Side-chain preferences of a minibinder against CutA

The target is the cation tolerance protein CutA from Acidobacteriota.

Target sequence: MGADTDFIIVLTTFPIDGDADRLATALVDERLAACVNVLPPMRSIYAWKGATEQADERQLVIKTSRHRMRALETRLRELHPYDVPEFLVLSVLEGSRDYLFWVAESTK

Starting minibinder sequence: GEEGAKPISNVTFDALAFYLDFVGLRNFSEEDRRFLKRMLRRLERREPVSAEDLRRLNRVLDRGEEAARRRREAAQ

Structure prediction before any mutation:
């Protein structure tokens, strides 16, 4: 497992005042993702430089194939407004075969 | 996709090959692997695949997926 044939979910947050839809559309159009969920606004609470901070953000949930991961990360860093964007990769243990076939086709 | 969205007419060589590597070929019996290789060859050549073959494919995939799940559980 961990070969280029994995399916993955990538989590990245996005500023509330940024154009998350534009980023999501680009990733799908360029076949770097099969789907990007742009979730509703949320409150993020985190430690930063010794203090507790908070910000309003959106969570993006990206469904793709592992072989796209490096290109996705590169493209996301180009388009993402943060200097250090969240980029967490979760391996998919299993899923419905029809859906996973679709992800593979969409990201080949 | 919808549960009833069968991959029968839209299953391609690339999608099936990718998915089989994801599941892991070690999780299929020798007989099932022979069938899968035959299916991959037909898809690669864009030859027609019968509804019967697609039903058999789904049964084969059921078996491999179950074996993969059991292997994961045994490793924990």
């Amino acid at each position: 497992m961990g070969a280029d044939t994995d399916f993955i979910i990538v989590l990245t947050t996005f500023p509330i005042d940024g154009d998350a839809d534009r980023l999501a559309t680009a990733l799908v159009d360029e076949r770097l993702a099969a789907c990007v969920n742009v979730l509703p606004p949320m409150r993020s609470i985190y430690a930063w430089k010794g203090a507790t901070e908070q910000a309003d953000e959106r969570q993006l949930v990206i469904k793709t194939s592992r072989h796209r991961m490096r290109a996705l990360e590169t493209r996301l860093r180009e388009l993402h407004p943060y200097d250090v964007p969240e980029f967490l990769v979760l391996s998919v243990l299993e899923g419905s075969r029809d859906y996973l076939f679709w992800v593979a086709e969409s990201t080949k | 996709g919808e549960e009833g969205a069968k991959p029968i007419s839209n299953v391609t060589f690339d999608a099936l090959a990718f998915y089989l590597d994801f599941v892991g070929l070690r999780n299929f019996s020798e007989e099932d692997r022979r069938f899968l290789k035959r299916m991959l060859r037909r898809l690669e050549r864009r030859e027609p695949v019968s509804a019967e073959d697609l039903r058999r494919l789904n049964r084969v995939l059921d078996r491999g997926e179950e074996a993969a799940r059991r292997r994961r559980e045994a490793a924990q």

All structures here are computer models, and every effect on binding is predicted from them rather than measured.

The first mutant changes binder valine 11 to isoleucine and leucine 61 to glutamine, and it ranks far worse than the starting design. Originally, Val11 in the N-terminal loop rests against target Phe101, and Leu61 in helix 3 lies along target Arg97. The mutant cannot be placed reliably on the target, so whether the extra bulk or the new polarity is responsible remains open. The starting design stays as the current lead.

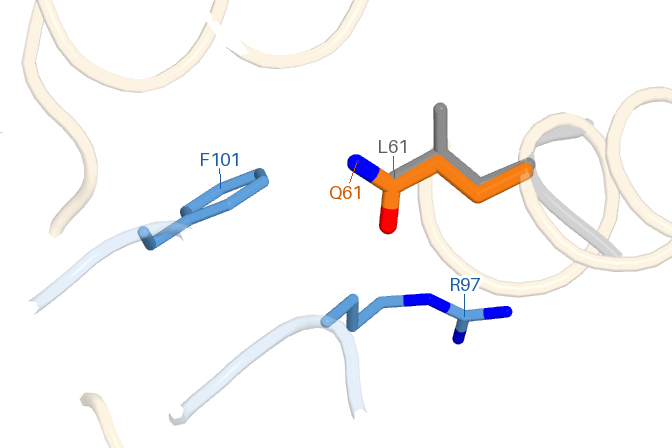
Leucine 61 to glutamine, overlaid on the earlier pose near target Arg97 and Phe101, with the old side chain gray, the new one orange and target residues blue. In every panel, a dashed line is a polar contact in that particular model; some don't hold up in repeat predictions, and the text doesn't count them.

Swapping phenylalanine 13 to proline and phenylalanine 18 to glutamine, both in binder helix 1, is predicted to be helpful. Position 13 has no consistent target contact in either form. Phe18 lay against target residues Asp4 through Phe7, Ser65, His67 and Ala104. Gln18 keeps the packing with Thr5, Phe7 and Ala104 and adds hydrogen bonds to Ser65 and the Thr5 backbone, while binder Phe22 gains contact with target Val92. An amide plausibly suits this partly polar patch, although the proline may also contribute. Both swaps are carried forward.

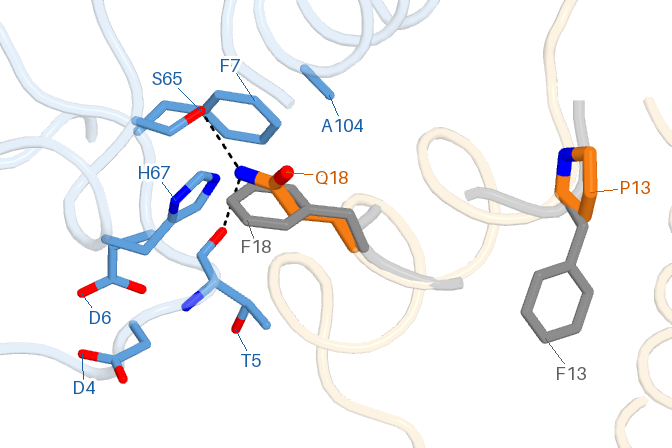
Phenylalanine 18 to glutamine and phenylalanine 13 to proline, with target residues including Thr5, Phe7, Ser65 and Ala104.

With binder alanine 5 changed to aspartate and aspartate 62 to glutamate, the design ranks lower than the current lead. Ala5 grazed target Tyr99 and Trp102, whereas Asp5 makes no lasting contact. In helix 3, the salt bridge from Asp62 to target Arg97 fades to a marginal contact, suggesting that reach matters as well as charge.

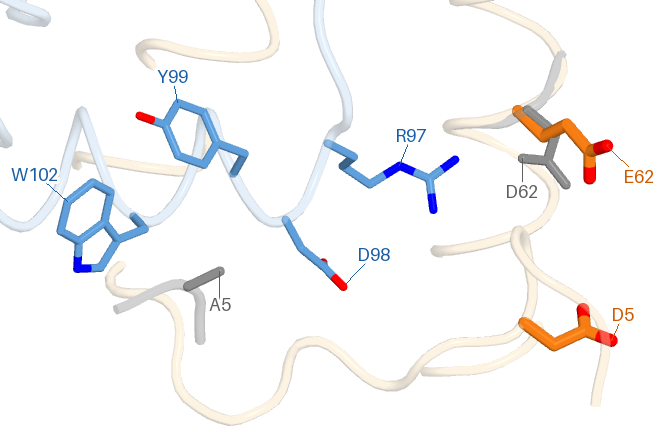
Aspartate 62 to glutamate and alanine 5 to aspartate, with target Arg97, Asp98, Tyr99 and Trp102.

Changing binder lysine 6 to leucine and asparagine 58 to serine makes the predicted affinity much higher. Lys6, in the loop, formed a salt bridge with target Glu105. Leu6 still touches that residue, but also packs against target Phe101 and Trp102 and forms a backbone-to-backbone hydrogen bond with Asp98. Ser58 gives up the hydrogen bond that Asn58 made to target Arg97, and binder Asp14 regains its salt bridge to target Lys108. Covering the aromatic rings with leucine is a likely source of the gain, though neither swap is isolated. This mutant becomes the current lead.

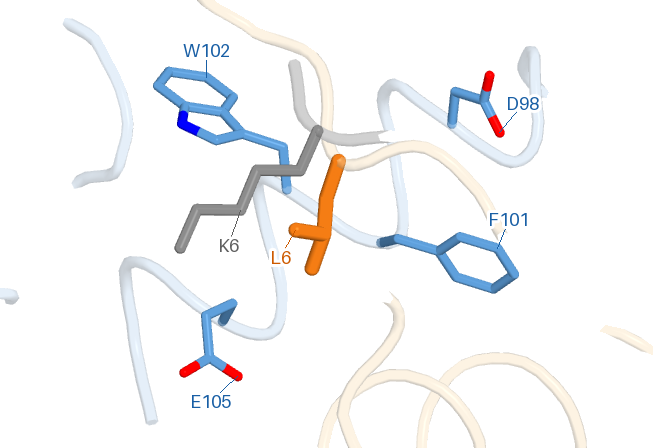
Lysine 6 to leucine, with target Asp98, Phe101, Trp102 and Glu105.

The mutant combining leucine 6 to tyrosine with glutamate 65 to glutamine is expected to be a much weaker binder. Tyr6 retains the backbone bond and aromatic contacts but misses target Glu105. Neutral Gln65, in helix 3, loses the salt bridge to target Arg97 and only brushes Glu94 and Gly95. Binder Ser58 gains a hydrogen bond to Arg97, but binder Asp14 and Leu16 lose their respective links to target Lys108 and Phe101, so the disturbance appears widespread.

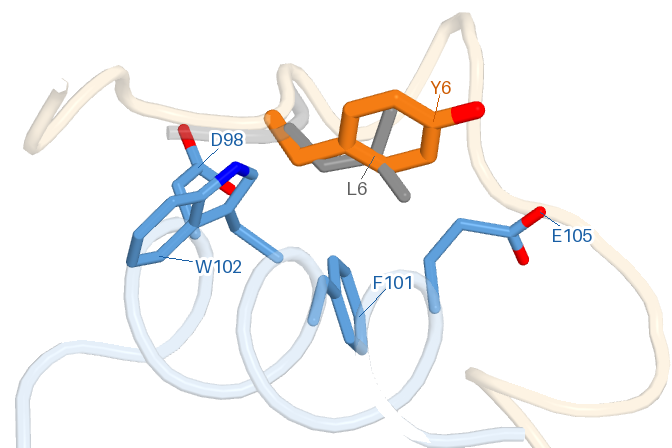
Leucine 6 to tyrosine, with target Asp98, Phe101, Trp102 and Glu105.

Binder alanine 15 to leucine, paired with glutamate 65 to aspartate, ranks far lower. Ala15 in helix 1 sits against target Phe101, whereas Leu15 meets Ala104 and Glu105 instead. Binder Leu6 and Thr12 both lose contact with Glu105, including the threonine's hydrogen bond. Since Asp65 preserves the salt bridge to target Arg97, crowding of the loop by the larger Leu15 is a reasonable but unproven explanation.

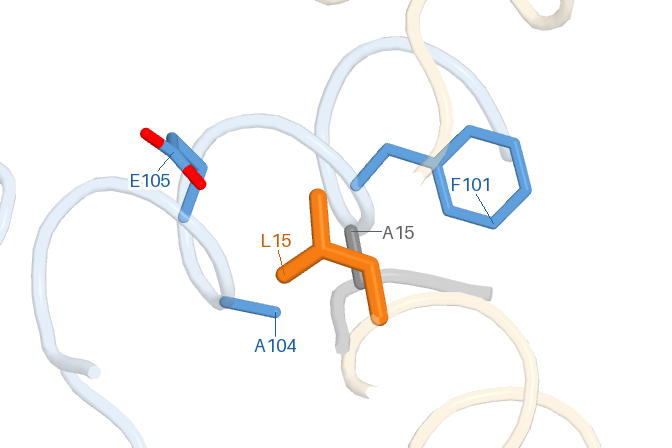
Alanine 15 to leucine, with target Phe101, Ala104 and Glu105.

Swapping binder serine 9 to aspartate and aspartate 21 to lysine gives a mutant that ranks higher. Loop position 9 has no persistent partner on the target before or after, and position 21 in helix 1 touches target Thr5 with either side chain. The contacts do not explain the improvement. Both swaps join the current lead.

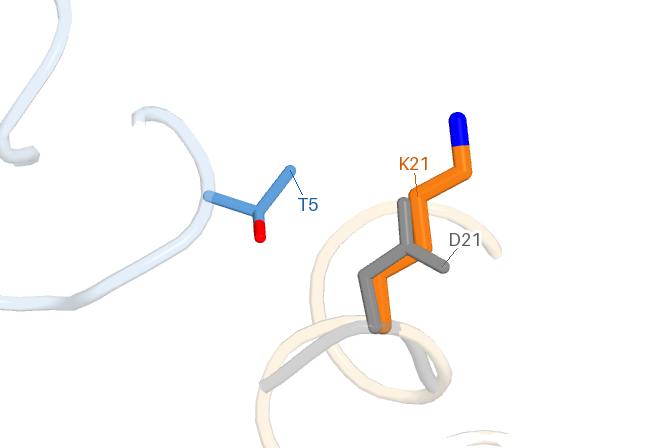
Aspartate 21 to lysine, with target Thr5.

Predicted affinity is much lower when binder leucine 6 returns to lysine and aspartate 62 changes to asparagine. Lys6 only skims target Asp98, Trp102 and Glu105, without the backbone bond or the Phe101 packing. Asn62 offers target Arg97 a hydrogen bond in place of a salt bridge. The loss of either hydrophobic cover or charge pairing could account for the decline.

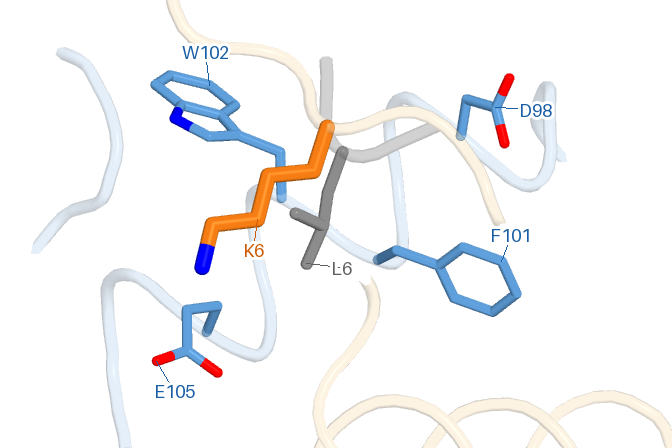
Leucine 6 to lysine, with target Asp98, Phe101, Trp102 and Glu105.

Changing binder alanine 5 to glutamate and tyrosine 19 to aspartate is predicted to be very harmful. Ala5 has only glancing contacts, but Tyr19 in helix 1 lies against target Arg97, Leu100 and Phe101. No dependable model of the complex emerges. A short, charged aspartate would presumably cover this largely hydrophobic surface poorly.

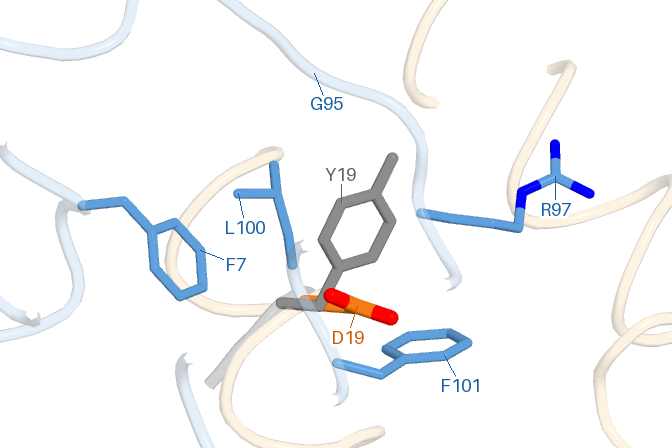
Tyrosine 19 to aspartate, overlaid on the earlier pose, with target residues including Arg97, Leu100 and Phe101.

A mutant with lysine 21 to arginine and phenylalanine 22 to arginine, adjacent swaps in binder helix 1, ranks far worse. In the current lead, Lys21 touches target Thr5, while Phe22 nestles among target Phe7, Val92, Glu94 and Leu100. The mutant's placement is uncertain, but introducing a charge into that mostly nonpolar group seems more disruptive than the conservative swap beside it.

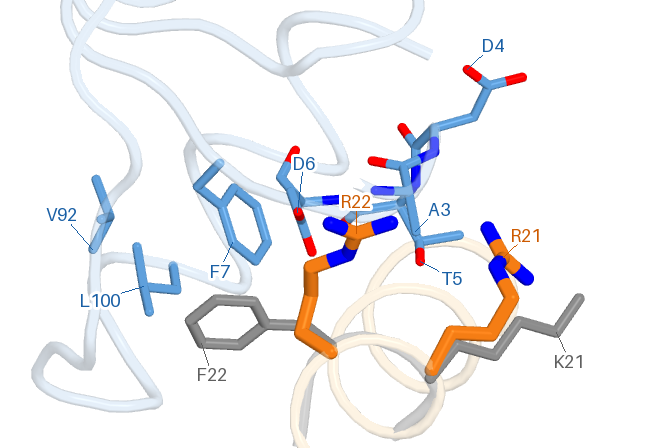
Phenylalanine 22 to arginine and lysine 21 to arginine, overlaid on the earlier pose, with target residues including Thr5, Phe7, Val92 and Leu100.

Leucine 16 to methionine together with tyrosine 19 to phenylalanine is expected to give a weaker binder. Both helix 1 positions keep their partners, Met16 meeting target Phe101 and Phe19 meeting target Arg97, Leu100 and Phe101. These unchanged contacts leave the decline unexplained, although the missing hydroxyl or the greater flexibility of methionine might matter.

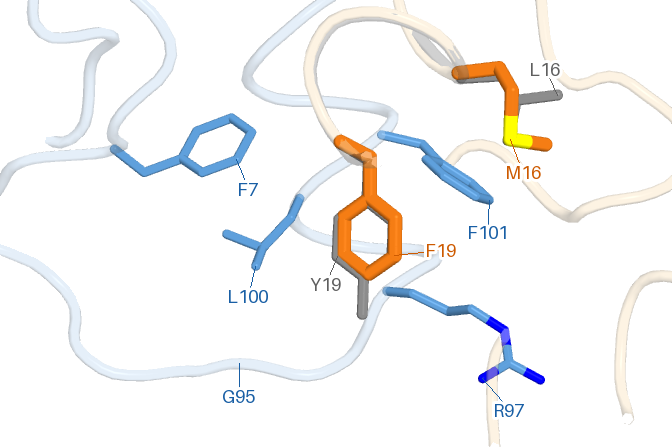
Tyrosine 19 to phenylalanine and leucine 16 to methionine, with target residues including Arg97, Leu100 and Phe101.

When binder tyrosine 19 changes to lysine and phenylalanine 22 to leucine, predicted affinity is far lower. The two rings share target Leu100 and together span the surface from Phe7 to Phe101. Without them the modelling finds no convincing bound arrangement, consistent with a need for broad aromatic packing at one or both positions.

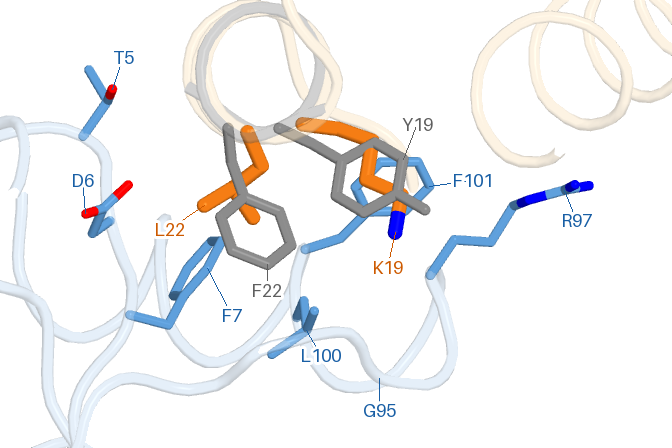
Phenylalanine 22 to leucine and tyrosine 19 to lysine, overlaid on the earlier pose, with target residues including Phe7, Arg97, Leu100 and Phe101.

In binder helix 3, aspartate 62 to glutamate combined with arginine 69 to asparagine ranks much lower. The original residues form salt bridges with target Arg97 and Glu94, respectively. The new contacts cannot be assigned with confidence, but the swaps lengthen one charged side chain and neutralize the other, which may undermine both pairings.

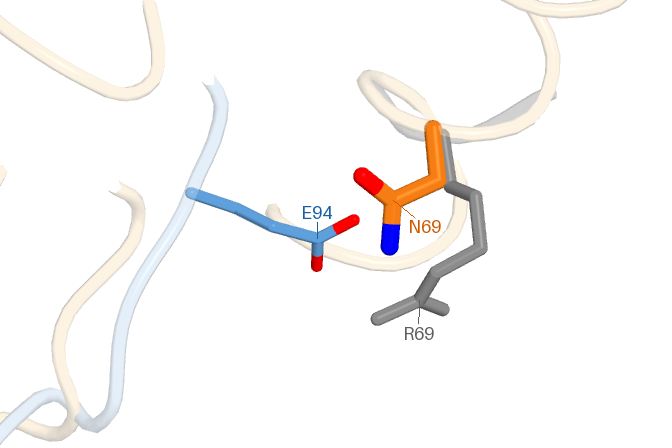
Arginine 69 to asparagine, overlaid on the earlier pose, with target Glu94.

Swapping aspartate 14 to tyrosine and tyrosine 19 to isoleucine in binder helix 1 is predicted to be strongly harmful. The modelled complex is too uncertain to interpret. On chemical grounds, Tyr14 cannot replace the salt bridge to target Lys108, and branched Ile19 is unlikely to reproduce the fit of a flat ring against target Arg97, Leu100 and Phe101.

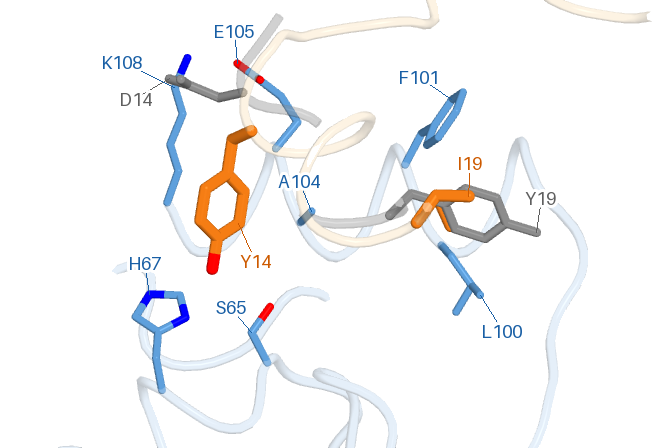
Tyrosine 19 to isoleucine and aspartate 14 to tyrosine, with target residues including Leu100, Phe101 and Lys108.

Glutamate 3 to glutamine and leucine 6 to isoleucine, both in the binder loop, leave the ranking about the same. Gln3 lets go of target Tyr99 and Trp102, which Glu3 touched. Ile6 reproduces the backbone bond to target Asp98 and the packing with Phe101, Trp102 and Glu105. This suggests that position 3 contributes little and that position 6 accepts either aliphatic shape. The current lead is retained.

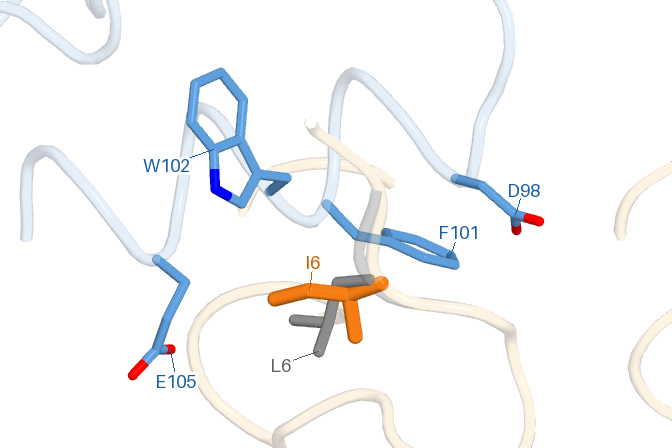
Leucine 6 to isoleucine, with target Asp98, Phe101, Trp102 and Glu105.

The mutant carrying serine 58 to tryptophan and glutamate 65 to aspartate in helix 3 is expected to be a far weaker binder. Trp58 leans on target Arg97, which serine scarcely reached, and Asp65 keeps its salt bridge to the same residue. However, binder Leu6 loses its backbone bond to target Asp98 and its packing with Phe101 and Glu105. Added contact on the helix may come at the expense of the loop's fit.

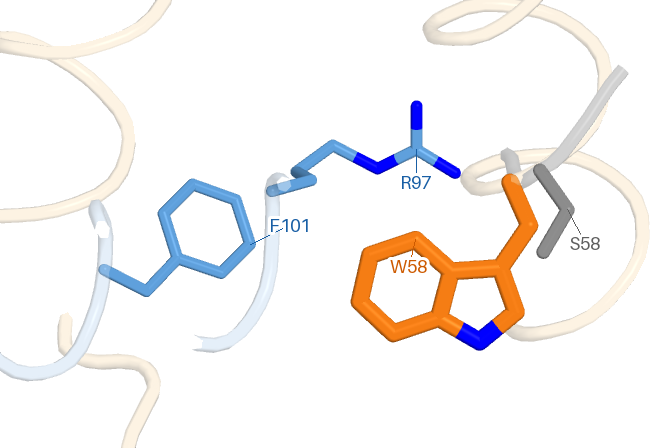
Serine 58 to tryptophan, with target Arg97 and Phe101.

With binder valine 11 changed to tyrosine and leucine 61 to isoleucine, the design ranks much worse. Tyr11 stays on target Phe101 and adds a hydrogen bond to Asp98, Ile61 stays on target Arg97, and binder Ala15 picks up target Ala104 and Glu105. Yet binder Leu6 loses its backbone bond to Asp98 and its Glu105 contact. The new interactions apparently do not compensate for unsettling this part of the loop.

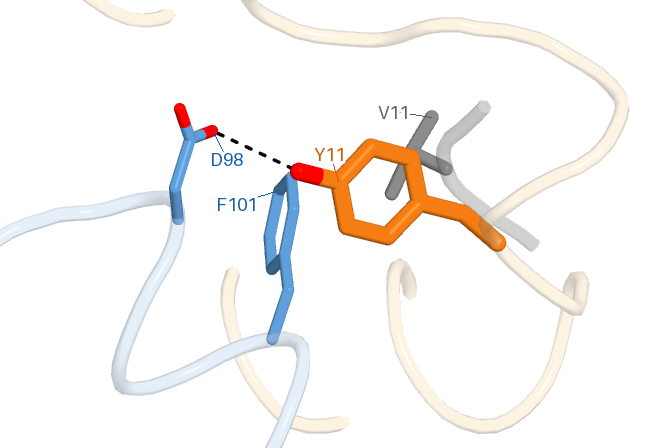
Valine 11 to tyrosine, with target Asp98 and Phe101.

Predicted affinity is much lower for binder tyrosine 19 to phenylalanine with arginine 69 to histidine. No trustworthy placement is obtained. Phe19 kept tyrosine's partners in an earlier mutant that declined less, so the loss of the Arg69 salt bridge to target Glu94 may add to the cost here. Histidine is shorter than arginine and mostly uncharged at neutral pH.

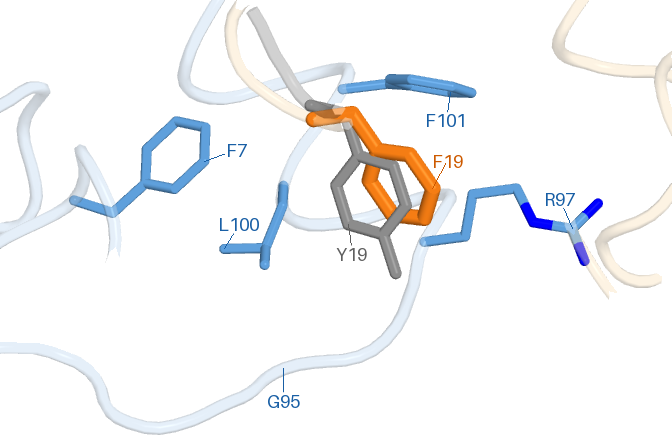
Tyrosine 19 to phenylalanine, with target residues including Arg97, Leu100 and Phe101.

The best design overall is the seventh mutant, which accumulates lysine 6 to leucine, serine 9 to aspartate, phenylalanine 13 to proline, phenylalanine 18 to glutamine, aspartate 21 to lysine and asparagine 58 to serine. It ranks far better than the starting design, and its interface is predicted with confidence.

Final minibinder sequence: GEEGALPIDNVTPDALAQYLKFVGLRNFSEEDRRFLKRMLRRLERREPVSAEDLRRLSRVLDRGEEAARRRREAAQ

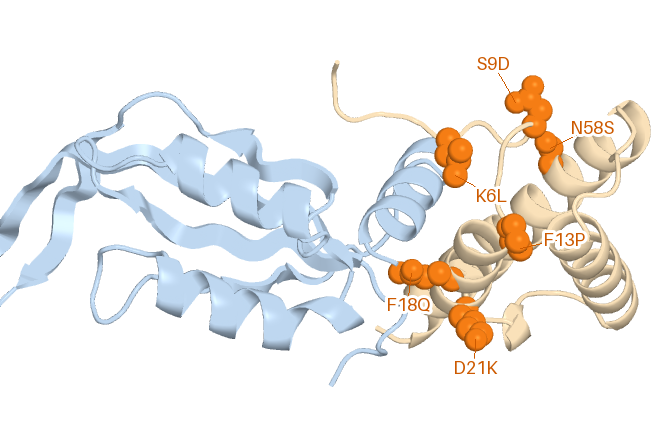
The whole final complex, with the target pale blue, the binder pale orange and side chains that differ from the start shown as orange spheres.

The predictions favor a binder that covers the target's hydrophobic surface with closely fitting side chains, although paired swaps make each positional preference an inference. In the loop, position 6 favors leucine or isoleucine against target Phe101 and Trp102, with its backbone bonded to Asp98. Binder Val11, Ala15 and Leu16 surround Phe101 with nonpolar groups of modest size. Helix 1 favors aromatic residues at 19 and 22, with tyrosine over target Arg97, Leu100 and Phe101, and phenylalanine against target Phe7, Val92 and Leu100.

Around this core, the predictions favor matched polar partners. Binder Gln18 forms hydrogen bonds with target Thr5 and Ser65, as binder Thr12 does with target Glu105. Salt bridges join binder Asp14 to target Lys108, binder Asp62 and Glu65 to target Arg97, and binder Arg69 and Arg72 to target Glu94. The same predictions argue against charged residues at binder positions 6, 19 and 22, against replacing Tyr19 even with phenylalanine, and against neutralizing or resizing the side chains at 62, 65 and 69. They also discourage added bulk at 11, 15 and 58, where new local contacts coincide with lost ones at Leu6.